The target is a DUF2203 family protein from a SAR202 cluster bacterium. The binding site spans the faces of its helices, along with neighbouring strands and loops, and mixes nonpolar side chains with charged ones.

Target sequence: MFTLDGAQNLIPFLKEICSSISPLRNKVKDLNVEIKTLQIRMQGNGGAASHNHLDKLNSDLKSTVTKINEKISDIEAKGIIIKSIDPGLFDFEYVKDGREVYLCWKEGEDNIAYWHEKDTGFAGREKL

The starting design is an 89-residue minibinder: MLSKEEKRKRIEEAISIAKELYEAIKNGEEPDPEDKERLVDLLRFDGNSRAAKAFILILLIGDPEGLEKFIKKFEDSLESGDFDEFFNQ

Co-folded model of the target and the binder:
Amino acid sequence: MFTLDGAQNLIPFLKEICSSISPLRNKVKDLNVEIKTLQIRMQGNGGAASHNHLDKLNSDLKSTVTKINEKISDIEAKGIIIKSIDPGLFDFEYVKDGREVYLCWKEGEDNIAYWHEKDTGFAGREKL
Amino acid sequence: MLSKEEKRKRIEEAISIAKELYEAIKNGEEPDPEDKERLVDLLRFDGNSRAAKAFILILLIGDPEGLEKFIKKFEDSLESGDFDEFFNQ
Repeated sequence: MFTLDGAQNLIPFLKEICSSISPLRNKVKDLNVEIKTLQIRMQGNGGAASHNHLDKLNSDLKSTVTKINEKISDIEAKGIIIKSIDPGLFDFEYVKDGREVYLCWKEGEDNIAYWHEKDTGFAGREKL
Repeated sequence: MLSKEEKRKRIEEAISIAKELYEAIKNGEEPDPEDKERLVDLLRFDGNSRAAKAFILILLIGDPEGLEKFIKKFEDSLESGDFDEFFNQ
């Protein structure tokens, strides 16, 4: 369970981590295109240099995905519920008027300003 | 706690959505954001789960092989009736 102040104190952390994931996702997209292009050009007949290049691209892809997964794990380690990334959407377990609900923050919002029932999600958000 | 019936219904819907997202990703298209969120929500019940985390990553990076593997696991679970793998933290 979070207090409102405790959750608000984590928003700078979420802003930082979301901004760090975007270039990594873009790198994954670029590497996937590059790998596909090289595989098509090789059509199974690539020489040692082409196979070495493909191995390096696959290694870079794997490393980049590992970095993204570590950042996702860092968010979960804080007790934050991840609804989405890119765009970032996060829930915090909270007690409001004796009931368990979620505080909700979406990437781009200044601070936590909304809550919702556990079963209504983002669409059911109400202002705090 | 989700009942076995509720878990089964969630898995059935997850298969339908995952197949649509698979086709979008395989074709190089951006998957529907509402479908991505719905898929993750189906695998979450009270907080984070290992399956929900795996899908967040798969959908973020556009991994069609990972998605196909999970579709197979979902289908196998409907046959066996064992859904626990997908709802554990």

All structures and changes in binding described here are predictions, not measurements. Each variant makes one change to the binder and is compared with the working design, the best so far.

## Variant 1: p.Lys53Arg

Introducing p.Lys53Arg is predicted to leave binding to the target intact. In the binder's third helix, Lys53 rests against target Ile72, hydrogen-bonds to Ser73 and forms a salt bridge with Glu76. Arginine preserves all of this and adds hydrogen bonds to target Asn69, but binder Leu57 loses some packing, which may offset the gain. Lysine stays.

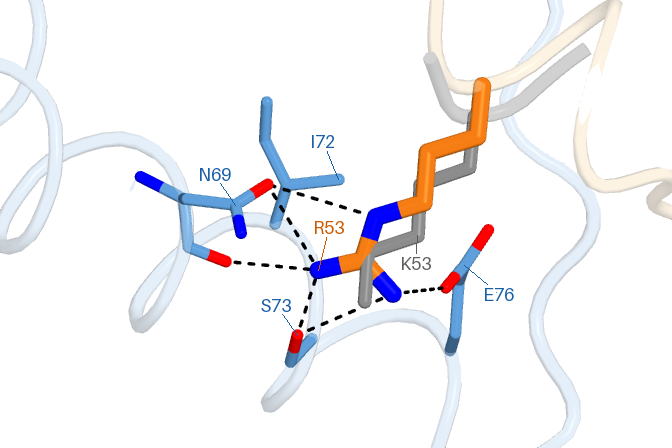
p.Lys53Arg beside target Asn69, Ile72, Ser73 and Glu76, with the old side chain gray, the new one orange and target residues blue. Here and below, any dashes link polar atoms that lie close in one sampled model; a bond that most other predictions lack is treated as absent in the text.

## Variant 2: p.Asp41Ser

Given p.Asp41Ser, the variant is expected to roughly equal the working design in binding. Asp41, in the second helix, forms a salt bridge with target Lys83, whereas serine makes no lasting contact. A new salt bridge between binder Glu30 and target Lys29 may compensate. The change is not kept.

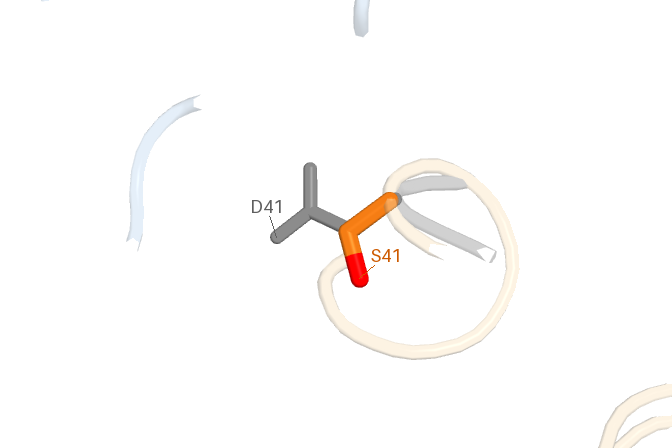
p.Asp41Ser, with the old binder laid onto the new pose and no target residue near enough to draw.

## Variant 3: p.Pro33Leu

Relative to the working design, p.Pro33Leu seems to strongly favor complex formation in the model. Pro33, in the second helix, has no stable contact with the target. Leucine reaches target Pro87, Leu89 and Lys106, and nearby binder residues Lys36 and Glu37 also gain contacts. Burying this previously unused, largely nonpolar patch probably explains the gain. This variant becomes the working design.

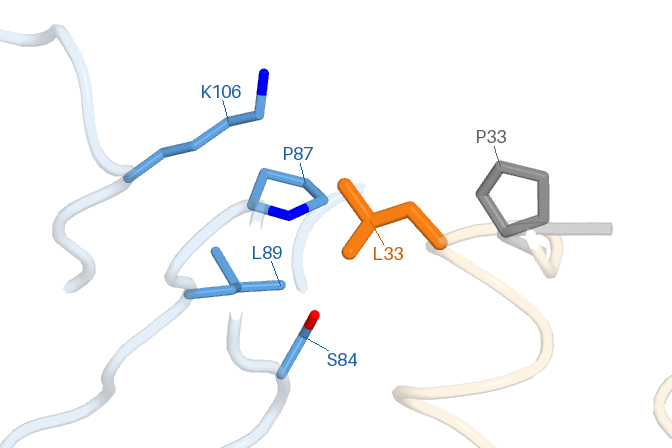
p.Pro33Leu beside target Ser84, Pro87, Leu89 and Lys106.

## Variant 4: p.Ser49Pro

Introducing p.Ser49Pro is predicted to leave binding about where it is. Both residues only graze target Glu76 from the start of the third helix, a place where helices often tolerate proline. Serine stays.

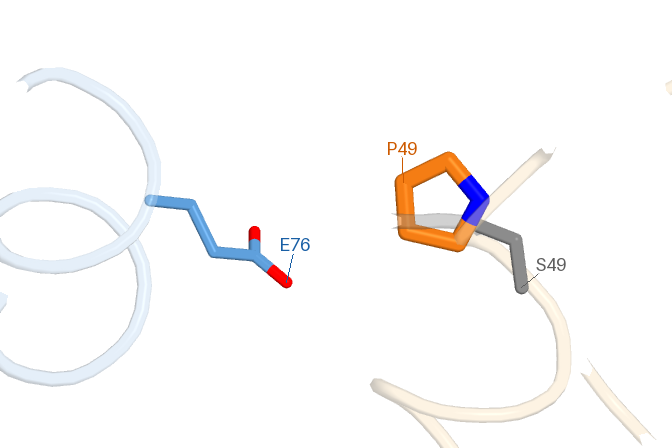
p.Ser49Pro beside target Glu76.

## Variant 5: p.Leu57Tyr

Given p.Leu57Tyr, the variant is expected to bind about as well as the working design. Leu57, in the third helix, lies against target Val65, Ile68 and Ile72. Tyrosine keeps the first two contacts and loses the third, so its larger ring appears to fit without covering more of this hydrophobic face. Leucine stays.

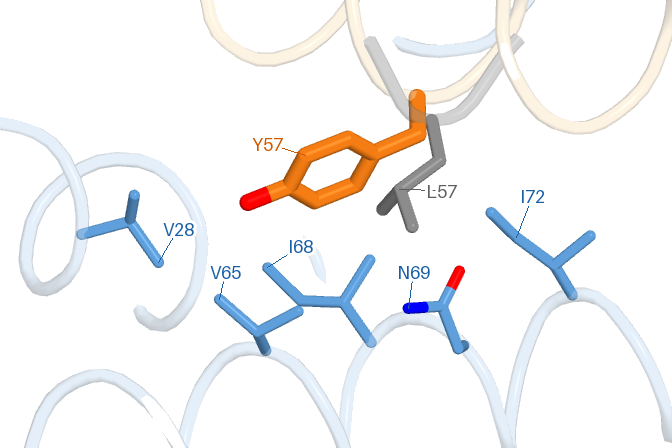
p.Leu57Tyr beside target Val65, Ile68 and Ile72.

## Variant 6: p.Leu33Asp

Relative to the working design, p.Leu33Asp is predicted to disfavor complex formation. Of leucine's three target partners, aspartate keeps only Pro87, giving up Leu89 and Lys106. A short, charged side chain is probably a poor cover for this patch, and no salt bridge to Lys106 appears in return. Leu33 stays.

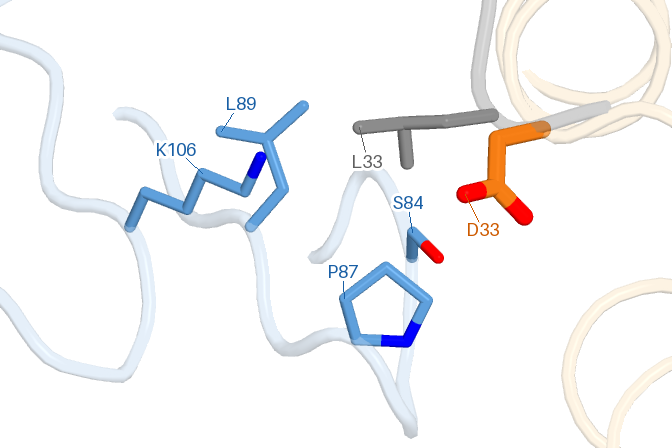
p.Leu33Asp beside target Pro87, Leu89 and Lys106.

## Variant 7: p.Asn48Arg

Introducing p.Asn48Arg is predicted to leave binding essentially intact. From the loop before the third helix, Asn48 touches target Glu76 and hydrogen-bonds to the backbone of Ile80 and Ile82. Arginine holds none of these contacts, which suggests they contribute little. The change is set aside.

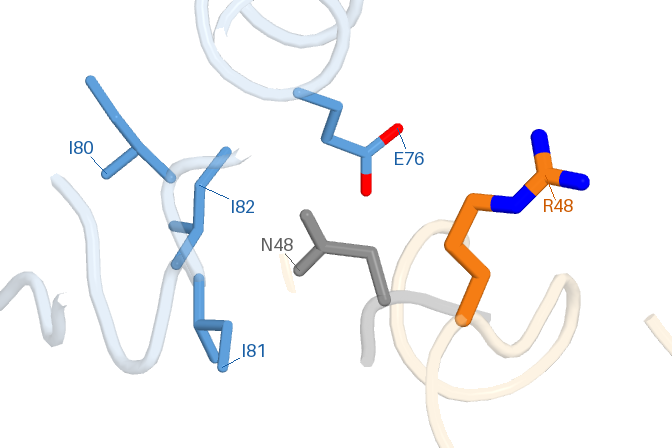
p.Asn48Arg beside target Glu76, Ile80, Ile81 and Ile82.

## Variant 8: p.Asn48Ser

Given p.Asn48Ser, the variant is expected to match the working design in binding. Serine, like arginine, gives up the asparagine's contacts. Hydrogen bonds to the target may be worth little here because water can replace them. Asn48 stays.

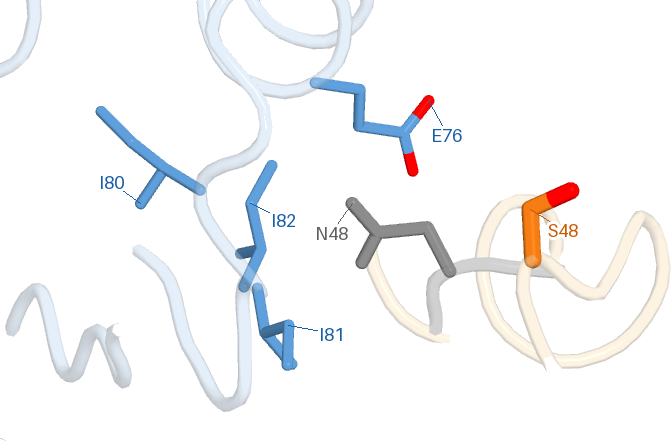
p.Asn48Ser beside target Glu76, Ile80, Ile81 and Ile82.

## Variant 9: p.Lys53Ser

Relative to the working design, p.Lys53Ser seems to leave predicted complex formation unaffected. Serine trades lysine's contacts with target Ile72 and Ser73, and its salt bridge to Glu76, for a hydrogen bond to Glu76. In this design, a polar partner for that glutamate appears to suffice, charged or not. Lysine stays.

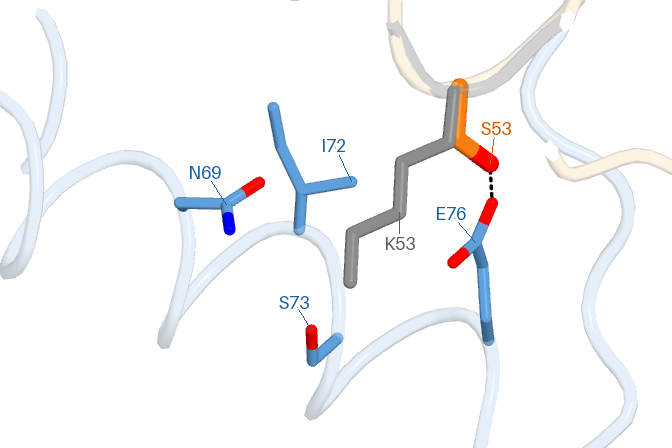
p.Lys53Ser beside target Ile72, Ser73 and Glu76.

## Variant 10: p.Leu60Phe

Introducing p.Leu60Phe is predicted to raise binding to the target. Leu60, in the third helix, nestles against target Ile21, Arg25 and Ile85. Phenylalanine loses a backbone hydrogen bond to Arg25 but keeps that packing and extends it to Leu24, Ile68 and Asp86. The ring probably fills this mostly hydrophobic pocket more completely. Elsewhere, binder Ser49 gains a hydrogen bond to target Glu76. The working design now carries Leu33 and Phe60.

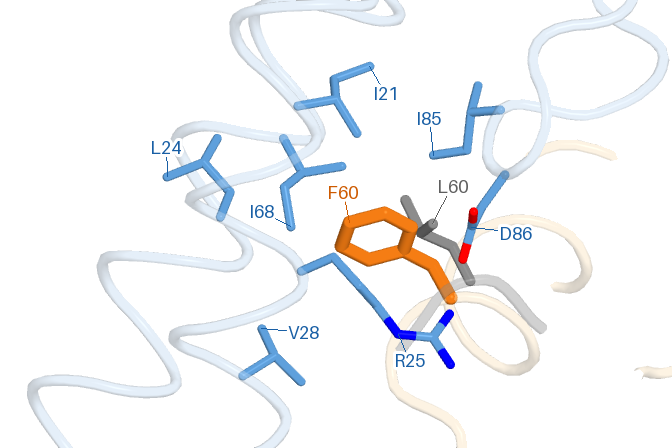
p.Leu60Phe among target Ile21, Leu24, Arg25, Ile68, Ile85 and Asp86.

## Variant 11: p.Ile61Leu

Given p.Ile61Leu, the variant is expected to fall short of the working design in binding. Ile61, next along the helix, contacts target Val65, and its backbone hydrogen-bonds to Asn32. Leucine keeps Val65 and adds Val28, but the hydrogen bond disappears. Its different branching may shift how the helix sits. Isoleucine stays.

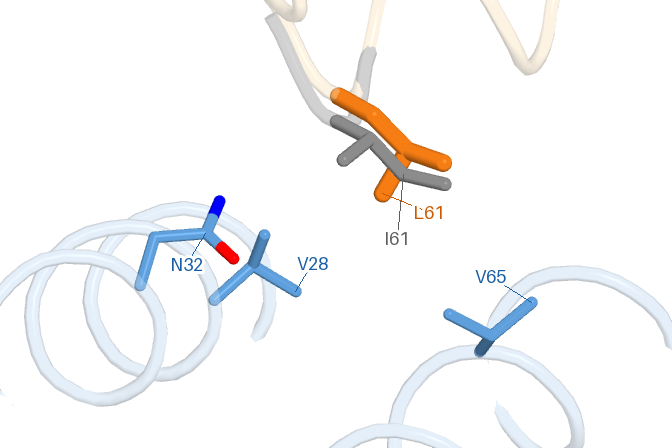
p.Ile61Leu beside target Val28, Asn32 and Val65.

## Variant 12: p.Glu34Asp

Relative to the working design, p.Glu34Asp makes little difference to predicted complex formation. Glu34, in the second helix, leans on Ala123 in a target loop. The shorter aspartate keeps the charge but only brushes Phe122 and Ala123, so that packing seems dispensable. Glutamate stays.

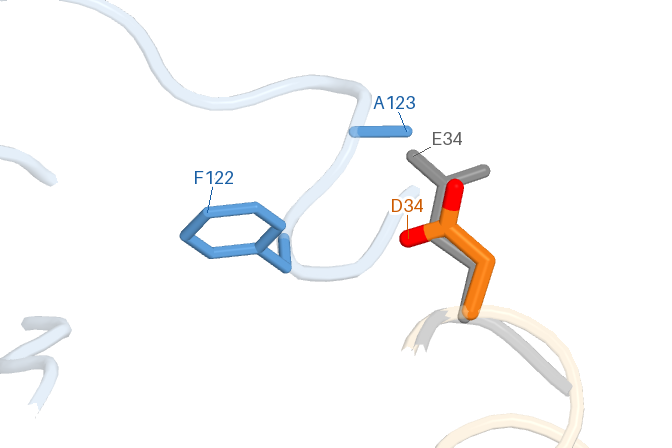
p.Glu34Asp beside target Phe122 and Ala123.

## Variant 13: p.Asp41Ser

Introducing p.Asp41Ser, now alongside Leu33 and Phe60, is predicted to lower binding sharply. Aspartate both presses against target Lys83 and pairs with its charge, while serine offers just a hydrogen bond. The link from binder Ser49 to target Glu76 also goes. This change was neutral in the starting design, so the salt bridge's value appears to depend on the surrounding interface. Asp41 stays.

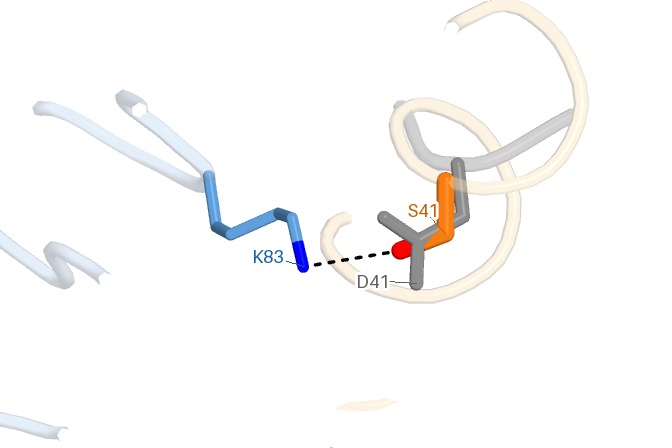
p.Asp41Ser beside target Lys83.

## Variant 14: p.Phe45Val

Given p.Phe45Val, the variant is expected to bind less well than the working design. Neither side chain at this loop position is in sustained contact with the target, so the contacts do not explain the result. Phenylalanine may support the binder's own shape, and it stays.

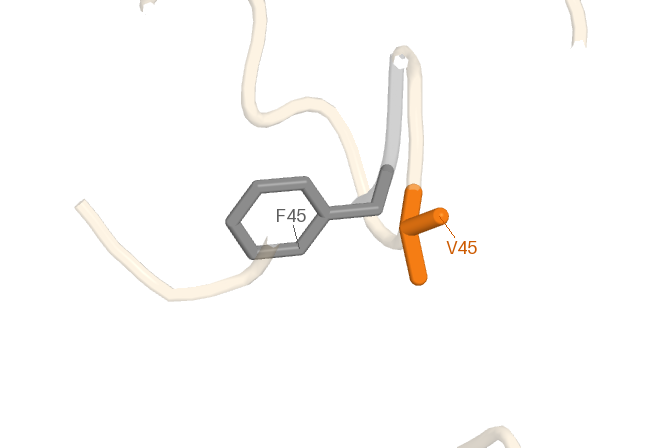
p.Phe45Val, with no target residue near enough to draw.

## Variant 15: p.Ile56Val

Relative to the working design, p.Ile56Val is predicted to strongly disfavor complex formation. Both residues contact target Ile82 and Ile85 from the third helix, but valine is one carbon smaller. Binder Ser49 and Lys53 lose their polar links to target Glu76, and binder Leu33 parts from target Lys106. A looser fit here may unsettle the wider interface. Isoleucine stays.

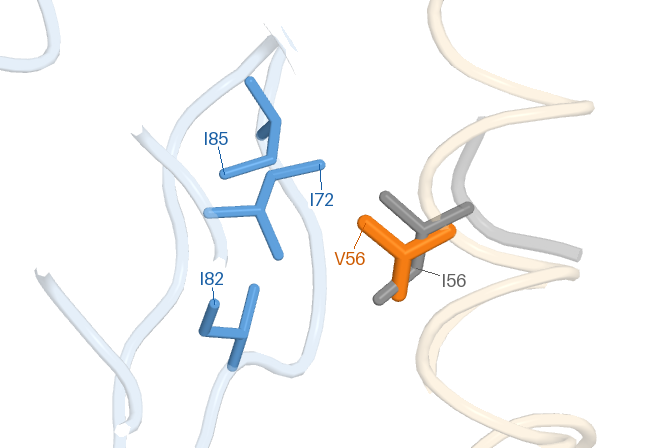
p.Ile56Val beside target Ile72, Ile82 and Ile85.

## Variant 16: p.Lys53Trp

Introducing p.Lys53Trp is predicted to lower binding greatly. Tryptophan still touches target Ile72 and Glu76 and adds Ile82, but Glu76 loses both its salt bridge and its hydrogen bond from binder Ser49. Arginine and serine, tested before Phe60 arrived, each kept a polar link to this glutamate. Covering its charge without such a partner is probably costly. Lysine stays.

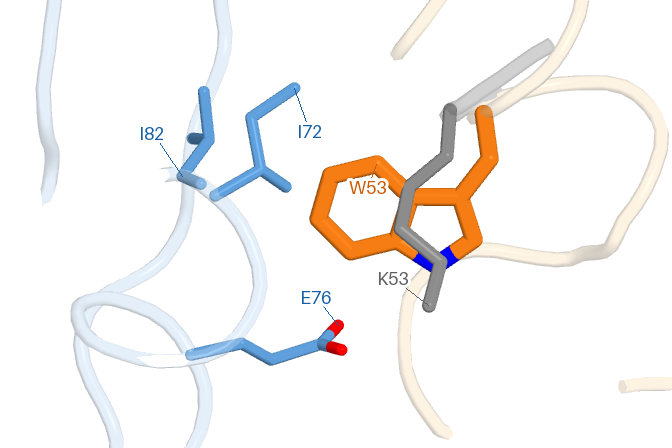
p.Lys53Trp beside target Ile72, Glu76 and Ile82.

## Variant 17: p.Leu33Phe

Given p.Leu33Phe, the variant is expected to fall far short of the working design in binding. Leu33 now contacts target Pro87, Leu89, Lys106 and Phe122. Phenylalanine keeps all but Lys106, while its binder neighbour Glu34 comes away from target Ala123. Hydrophobicity alone seems insufficient, and the rigid ring may fit less well than leucine's branched chain. Leu33 stays.

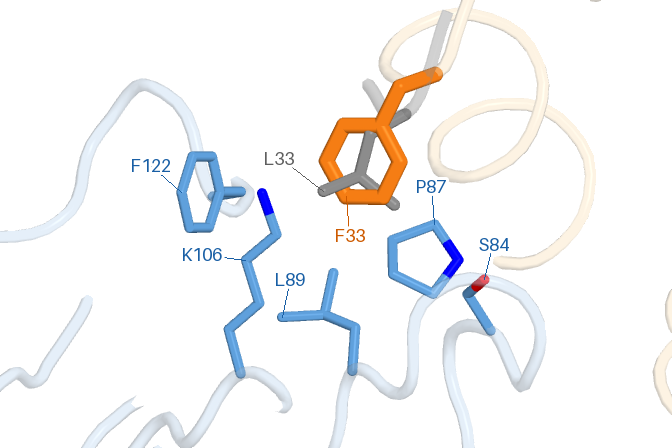
p.Leu33Phe beside target Pro87, Leu89, Lys106 and Phe122.

## Variant 18: p.Glu34Ser

Relative to the working design, p.Glu34Ser seems to disfavor complex formation in the model. Serine loses glutamate's packing against target Ala123 and only skims that loop. Aspartate did the same without penalty, so the negative charge may be what matters, although no salt bridge from this position accounts for it. Glutamate stays.

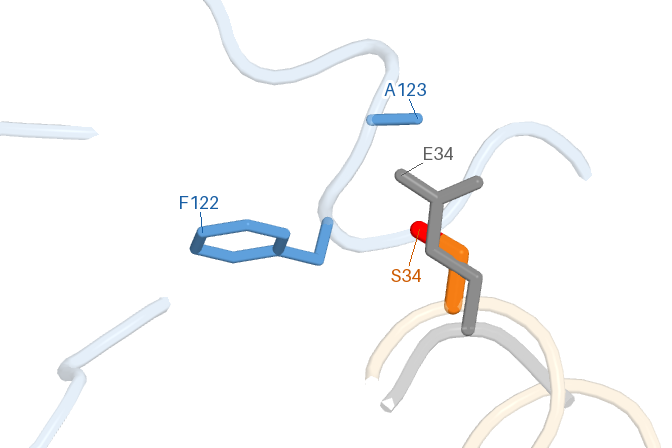
p.Glu34Ser beside target Phe122 and Ala123.

## The final design

The best design overall carries p.Pro33Leu and p.Leu60Phe. It is predicted to bind far better than the starting design, and its interface is modelled with confidence.

Final sequence: MLSKEEKRKRIEEAISIAKELYEAIKNGEEPDLEDKERLVDLLRFDGNSRAAKAFILILFIGDPEGLEKFIKKFEDSLESGDFDEFFNQ

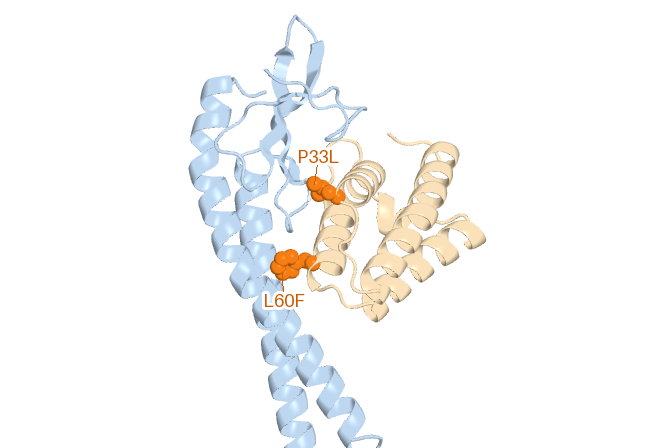
The final complex, with the target pale blue, the binder pale orange and the side chains that differ from the start as orange spheres.

The predictions favor a binder that fills two largely nonpolar sites. Leucine at binder position 33 covers target Pro87, Leu89, Lys106 and Phe122, and phenylalanine at position 60 occupies the pocket around target Ile21, Leu24, Ile68 and Ile85. Along the third helix, isoleucine is preferred at position 56, against target Ile82 and Ile85, and at position 61, against target Val65. Position 57 accepts leucine or tyrosine.

Around this packing, the predictions favor aspartate at binder position 41 to pair with target Lys83, a polar partner such as lysine at position 53 for target Glu76, and an acidic residue at position 34. Positions 48 and 49 appear tolerant, though they were varied only before Phe60 was added. The changes to avoid are aspartate or phenylalanine at 33, serine at 34, valine at 45 or 56, tryptophan at 53, leucine at 61 and, once both nonpolar sites are filled, serine at 41.